Mutations in a minibinder against a bacterial O-acetyl-ADP-ribose deacetylase

An isoleucine flanked by glycine and phenylalanine in a surface loop was the most distinctive residue of the site on the target, a bacterial O-acetyl-ADP-ribose deacetylase. The binder was a helical protein of 75 residues. None of the designs was made or assayed, and all structures and binding effects are predictions.

Target sequence: MGDKLRLLKEDITQLHVDAIVNAANNALEDGAGVNGAIHKAAGPELNIACRALHNCPVGQAKITKGFNLQAKYIIHTVGPIWRGGNKGESKLLASCYYESLKLALENNIANIAFPAISCGIFGYPANQAAIVAIKETANFIELHPEITMVYFVCPEESAFEAYEQALNTYCHE

Starting binder sequence: NLFELFAGASREDLRAMRRLFRRIYRRYGDEATNAEREYARRTGQEELFYAFLDAIQEQYGGFDEDFFRRFFRRR

Folding the sequences together gives this model.
Amino acid sequence: MGDKLRLLKEDITQLHVDAIVNAANNALEDGAGVNGAIHKAAGPELNIACRALHNCPVGQAKITKGFNLQAKYIIHTVGPIWRGGNKGESKLLASCYYESLKLALENNIANIAFPAISCGIFGYPANQAAIVAIKETANFIELHPEITMVYFVCPEESAFEAYEQALNTYCHE
Amino acid sequence: NLFELFAGASREDLRAMRRLFRRIYRRYGDEATNAEREYARRTGQEELFYAFLDAIQEQYGGFDEDFFRRFFRRR
């Protein structure tokens, strides 16, 4: 395992990191799931900041301040809906990680925490999503040592096990 | 928007969608969503299933039981 990649079973909204990543919608509106928890913890100024950004296309990312979070920034990214795997889902999911890490680099963010993007209602199979997340992230941080730590935050057991398996496979190949 | 995507849906289709979204809400996660995708495929409702997910991705950040009540209450 790379000593820069770490799996956590914690509440992403409570992490003391430079940035957390939000599994957002295209309109950057409040909602449920991880997105709802982040908006609730960050407070109402987050909604105002998100309105100023207007929207975020699938596979892209936008950045706001963390407001009432311990994290300094929130990076909002929109993951793909799983449609069986033949509609470019892996490329779009990889783009979420790439664009989020690119924004992290541009904003002098050294440590960042990701949720299991698309593994909720959007139905991306967690085992496949974890492989994409870990490969894209590992490739990025190998080229960009300014990123010193990446956390994958998976409070649900099935996603945690999927990420654990993928990390073990990636690190022991 | 969501209403335009569901315009013309029969009362039976709307009931099926309400059932589907409640099941996804109760069992949140990729496994629950994919089980409901398979059910929608078997029952000929896959188009409605993806229309709802598209609307959530586009305009709504997620869902909860209050969302389903507000959206489907009039039908």

In the starting model, binder I24, T33, L53 and F63 surrounded that isoleucine, target I121. Binder helix 3 lay along the same loop, while helix 4 reached target N26, A27, I81 and R83. Each candidate was made from, and compared with, the best design so far, called the incumbent.

Candidate 1. The mutations were N34E and R37N, in binder helix 3. N34 had hydrogen-bonded to the backbone of target G123, and R37 had grazed target W82. Given both, the binder was predicted to bind far worse, and the starting design stayed. No reliable pose emerged. Glutamate cannot donate a hydrogen bond as asparagine can, but the two mutations could not be judged separately.

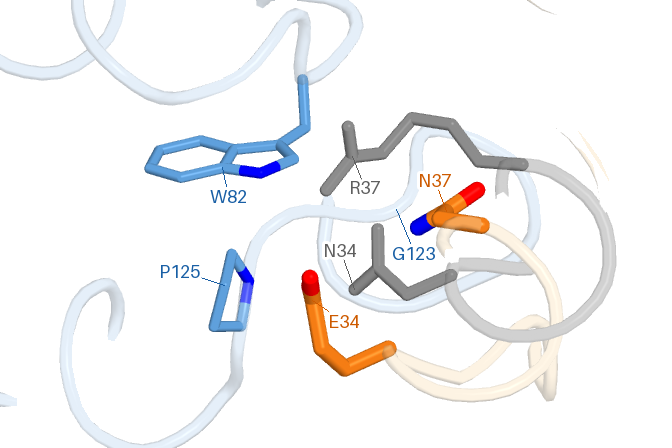
N34E and R37N near target W82, G123 and P125, with old side chains in gray, new ones in orange and target residues in blue. Here and below, any dashes link polar atoms that lie close in one sampled model; the discussion ignores those that don't recur across predictions.

Candidate 2. Y28P changed a tyrosine in the loop before binder helix 3 that had rested against target G120. Grafting it onto the incumbent greatly improved the predicted grip, and it was carried forward. The proline only brushed target E156, so its contacts did not explain the gain. Its ring restricts the backbone and may have held the loop in a shape suited to the site.

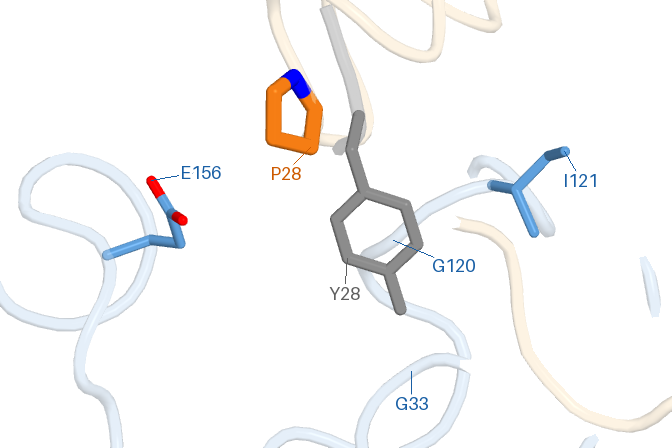
Y28P with target G33, G120, I121 and E156.

Candidate 3. I56R in helix 4 was paired with Y60F in the following loop. I56 had lain against target F122, and Y60 had shared a backbone hydrogen bond with target A32. With these mutations, the modelled hold loosened sharply, and both were discarded. The binder could not be placed with confidence. A long, charged side chain beside a phenylalanine may have been costly, as may the loss of the tyrosine hydroxyl.

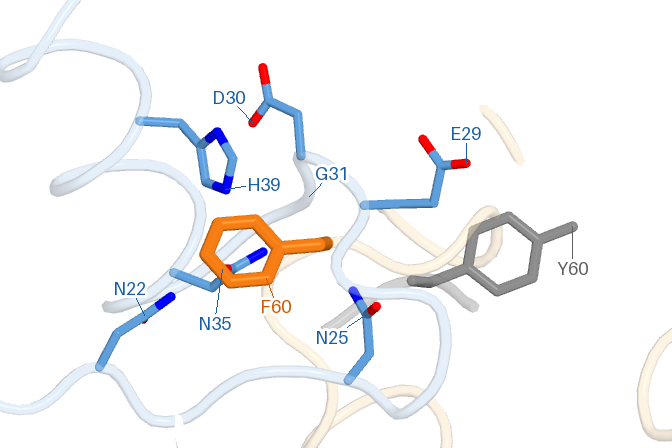
Y60F, laid onto the earlier design's pose, with target N25, E29, D30, G31 and neighboring residues.

Candidate 4. R37M was combined with Y50I in helix 4. R37 had made only glancing contact with target W82, whereas Y50 had leaned on target I81 and R83. This binder was expected to bind much more weakly, so the incumbent stood. Its pose was uncertain. Isoleucine lacks the broad ring that can cover both an aliphatic side chain and an arginine, although this pair could not show which mutation was responsible.

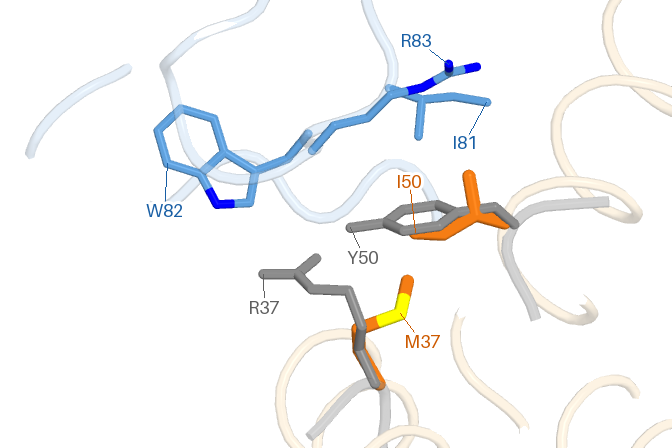
Y50I and R37M beside target I81, W82 and R83.

Candidate 5. R37M was next made alone, replacing the arginine at the edge of target W82. It greatly loosened the predicted grip and was rejected. The methionine made no lasting contact with the target. So faint an original contact did not explain so large a loss, and the arginine's charge or hydrogen-bonding capacity may have mattered. R37M could thus have accounted for candidate 4, leaving the effect of Y50I unknown.

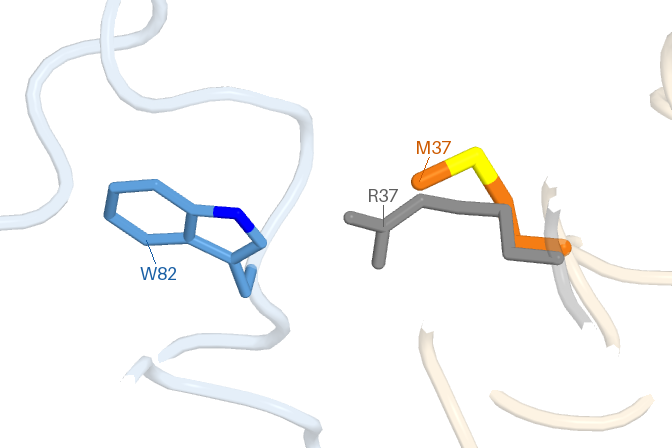
R37M beside target W82.

Candidate 6. Q57P altered a helix 4 glutamine that had nestled against target V58, I81 and F122. It had also hydrogen-bonded to the backbone of target G79 and, through its own backbone, to target N26. With proline, the computed hold became far looser, and the glutamine was kept. No dependable pose was found. Proline probably lacked the reach and polar tip for this recess, and may also have distorted the helix.

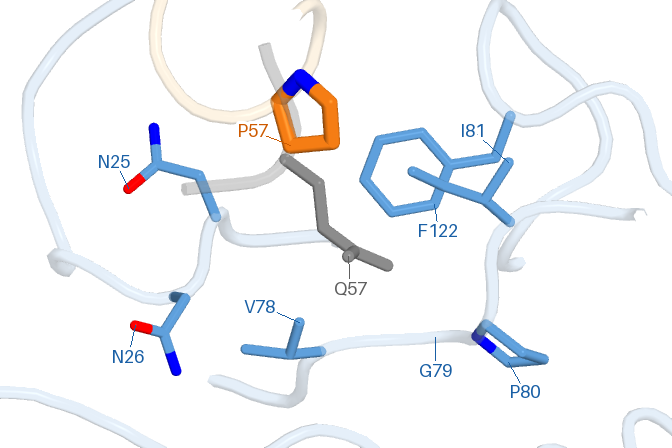
Q57P among target N26, G79, I81, F122 and nearby residues.

Candidate 7. T33I in helix 3 accompanied Q59T in the loop after helix 4. T33 had hydrogen-bonded to the backbone of target G120 and I121 while touching I121 and G123. Q59 had skimmed target N25, A27, E29 and D30. The binder was predicted to bind far worse, and neither mutation was retained. I33 kept the packing without the hydrogen bonds, and T59 grazed target N25 and E29. Binder I56 gained contact with target I121, but binder I24 lost it, and binder D30 lost its backbone bond to target C119. The missing hydroxyl at position 33 was a plausible cause, though it was not isolated.

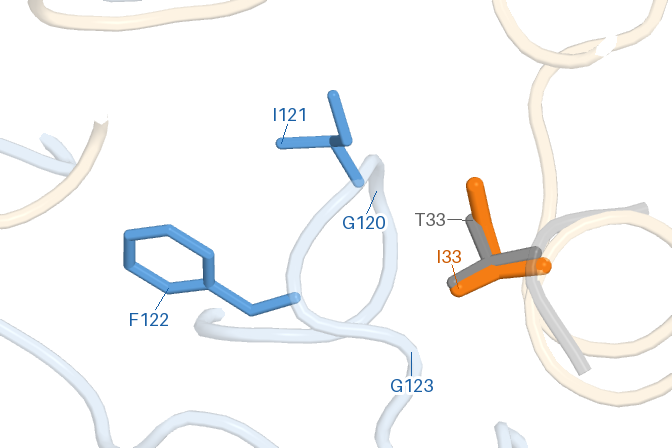
T33I against target G120, I121, F122 and G123.

Candidate 8. R37W was paired with E58H in helix 4. R37 had brushed target W82, and the backbone of E58 had bonded to those of target N26 and A27. Grafting these onto the incumbent severely weakened the modelled grip, and they were dropped. The pose was unresolved. Histidine could in principle form the same backbone bonds, and every replacement of R37 had accompanied a large loss, so the tryptophan was suspect without being singled out.

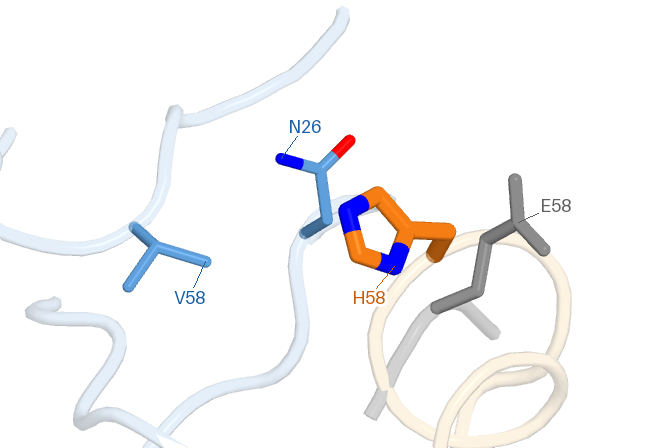
E58H near target N26 and V58.

Candidate 9. Q59G was combined with F72I in helix 5. Q59 had lightly touched target N25, A27, E29 and D30, while F72 had no stable target contact. With the pair, the predicted hold tightened, and this candidate became the incumbent. G59 still skimmed target N25, A27 and E29, and I72 stayed off the interface. Binder Y25 and I56 gained contact with target I121, although binder E58 lost its bond to target N26. Glycine may have eased the turn out of helix 4, or I72 may have altered the binder's internal packing.

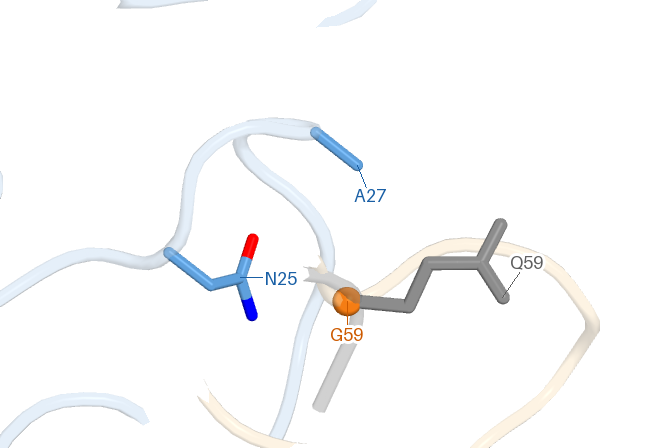
Q59G near target N25 and A27.

Candidate 10. A7E changed an alanine in helix 1 that had no persistent contact with the target. The binder was expected to bind about as well as before, and the incumbent remained. The glutamate also stayed clear of the target, which probably explained why its charge made little difference.

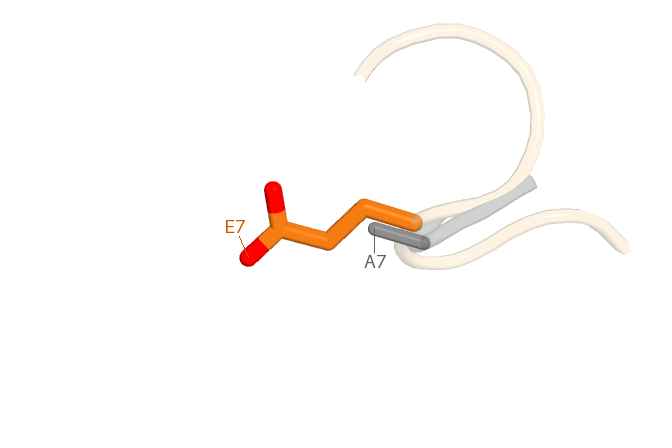
A7E, with no target residue near enough to be drawn.

Candidate 11. G29T, just before helix 3, was paired with R74E near the binder's C-terminus. G29 had grazed target C119, G120 and I121, and R74 had been off the interface. They left the predicted grip essentially unchanged and were not adopted. T29 brushed target C119, G120 and E156, E74 found no steady partner, and binder T33 gained a hydrogen bond to the backbone of target G120. Position 29 apparently had room for a small side chain.

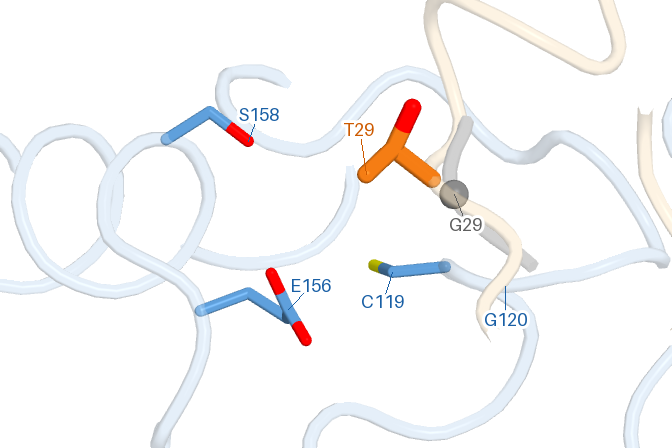
G29T with target C119, G120, E156 and S158.

Candidate 12. E31P, near the start of helix 3, was combined with R74E. Neither original residue had contacted the target consistently. With these mutations, the computed hold loosened greatly, and the incumbent stood. Neither new residue engaged the target. Binder P28 lost contact with target G120 and I121, and binder D30 lost its backbone bond to target C119. New contacts from binder F21 to target I121, and from binder R37 and I56 to target F122, did not compensate. Since R74E had been tolerated in candidate 11, the proline was the likelier cause, perhaps by shifting the start of the helix.

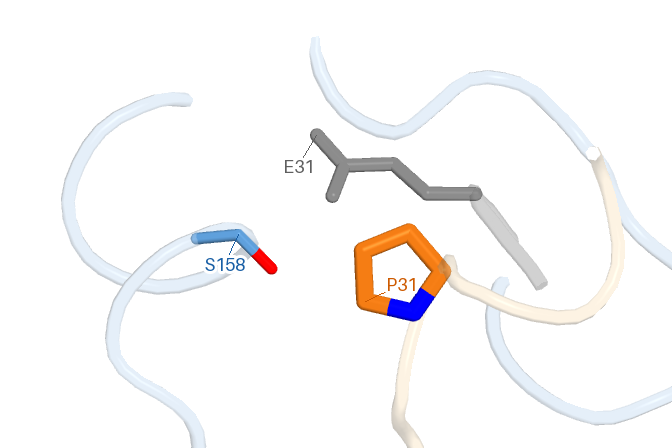
E31P near target S158.

Candidate 13. T33S removed a methyl group from the threonine that touched target I121 and G123 and hydrogen-bonded to the I121 backbone. The binder was predicted to bind far worse, and threonine was retained. Serine kept the hydrogen bond and the I121 contact but no longer reached G123. Binder Y25 and P28 lost their packing on the target loop, while binder R37 and I56 gained contact with target F122. Together with candidate 7, this suggested that the position needed both the hydroxyl and the methyl.

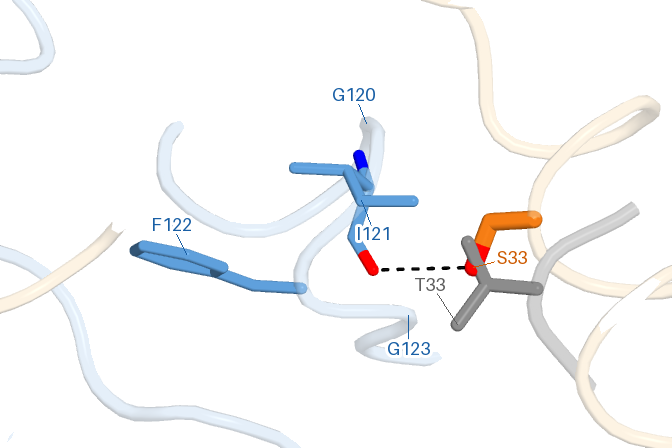
T33S against target G120, I121, F122 and G123.

Candidate 14. I24L in helix 2 was combined with G29T and I56A. I24 and I56 had both pressed on target I121, and G29 had skimmed target C119 to I121. Grafting them onto the incumbent improved the modelled grip, and all three were carried forward. L24 still met target I121, A56 only grazed target N25, I121 and F122, and T29 brushed target C119, G120, E156 and S158. Binder R27 reached target G33, and binder F63 gained a backbone bond to target A32. Binder T33 switched its hydrogen bond from target I121 to G120, and binder Y25 left I121. Repacking around that isoleucine may have let the binder settle closer, but no single mutation could be credited.

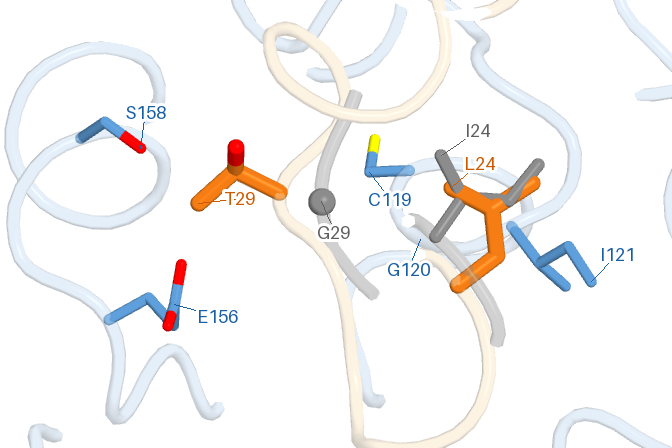
G29T and I24L with target C119, G120, I121, E156 and S158.

Candidate 15. The mutations were F6L in helix 1 and E31P and A32T in helix 3. E31 had grazed target S158, and the other two had lacked stable target contacts. With them, the predicted hold became much looser, and all were rejected. P31 lodged against target C119, A126 and A159, T32 brushed target S158, and L6 stayed away. Binder R27 lost target G33, binder P28 lost target I121, and binder D30 again lost its backbone bond to target C119. The resemblance to candidate 12 pointed to the proline, despite its added packing.

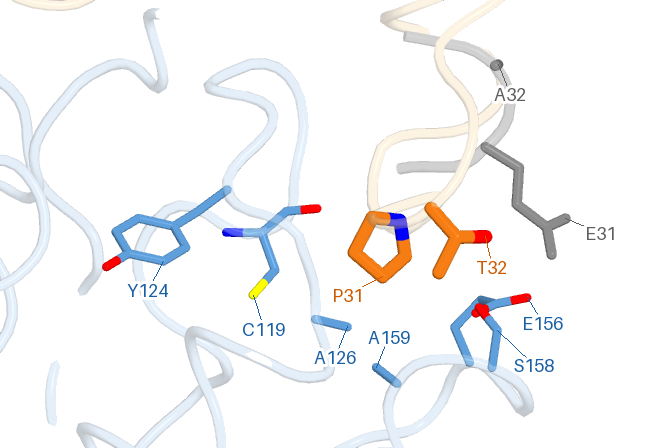
E31P and A32T near target C119, A126, S158 and A159, with the old binder laid onto the new pose.

Candidate 16. D30G and T33S were combined with F71L in helix 5. D30 had touched target C119, G123, P125 and A126 and hydrogen-bonded to the C119 and A126 backbones. T33 had bonded to target G120 and touched target I121 and G123, while F71 was off the interface. The binder was expected to bind worse, and the incumbent stayed. G30 kept only the C119 bond, S33 engaged only I121, and L71 made no steady contact. Binder P28 and T29 gained packing on target G33 and E156, respectively, but binder R27, N34 and F63 each lost an interaction. Trimming positions 30 and 33 probably left the target loop less well supported, though their shares of the loss were unclear.

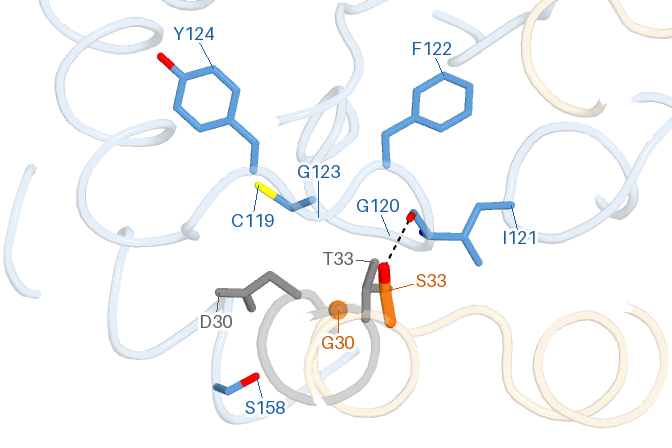
D30G and T33S along target C119 to Y124, with S158 nearby.

The best design overall was candidate 14, which carried I24L, Y28P, G29T, I56A, Q59G and F72I. Its interface was modelled with confidence, and it was predicted to bind far better than the starting design.

Final binder sequence: NLFELFAGASREDLRAMRRLFRRLYRRPTDEATNAEREYARRTGQEELFYAFLDAAQEGYGGFDEDFFRRFIRRR

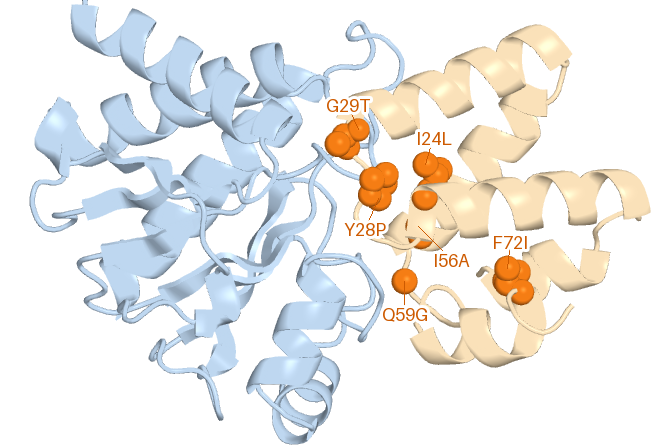
The final complex, with the target in pale blue, the binder in pale orange and side chains that differ from the start as orange spheres.

The predictions favored a binder that enclosed target I121 in nonpolar side chains, here L24, P28, L53 and F63, with proline at position 28 giving the clearest gain. The exposed backbone of the target loop was met by short polar side chains: aspartate at binder position 30, asparagine at 34 and, most clearly, threonine at 33. In helix 4, the favored design kept Q57 reaching toward target G79, aromatic Y50 over target I81 and R83, and acidic D54 in a salt bridge with R83. Backbone bonds from binder Q57, E58 and F63 secured target N26, A27 and A32. Small residues at binder positions 56 and 59 were favored, though only in combination with other mutations.

The predictions argued against proline at binder positions 31 and 57, against a smaller or purely nonpolar residue at 33, and against replacing R37, however slight its contact appeared. Added acidic residues at positions 7 and 74, away from the interface, brought no evident benefit.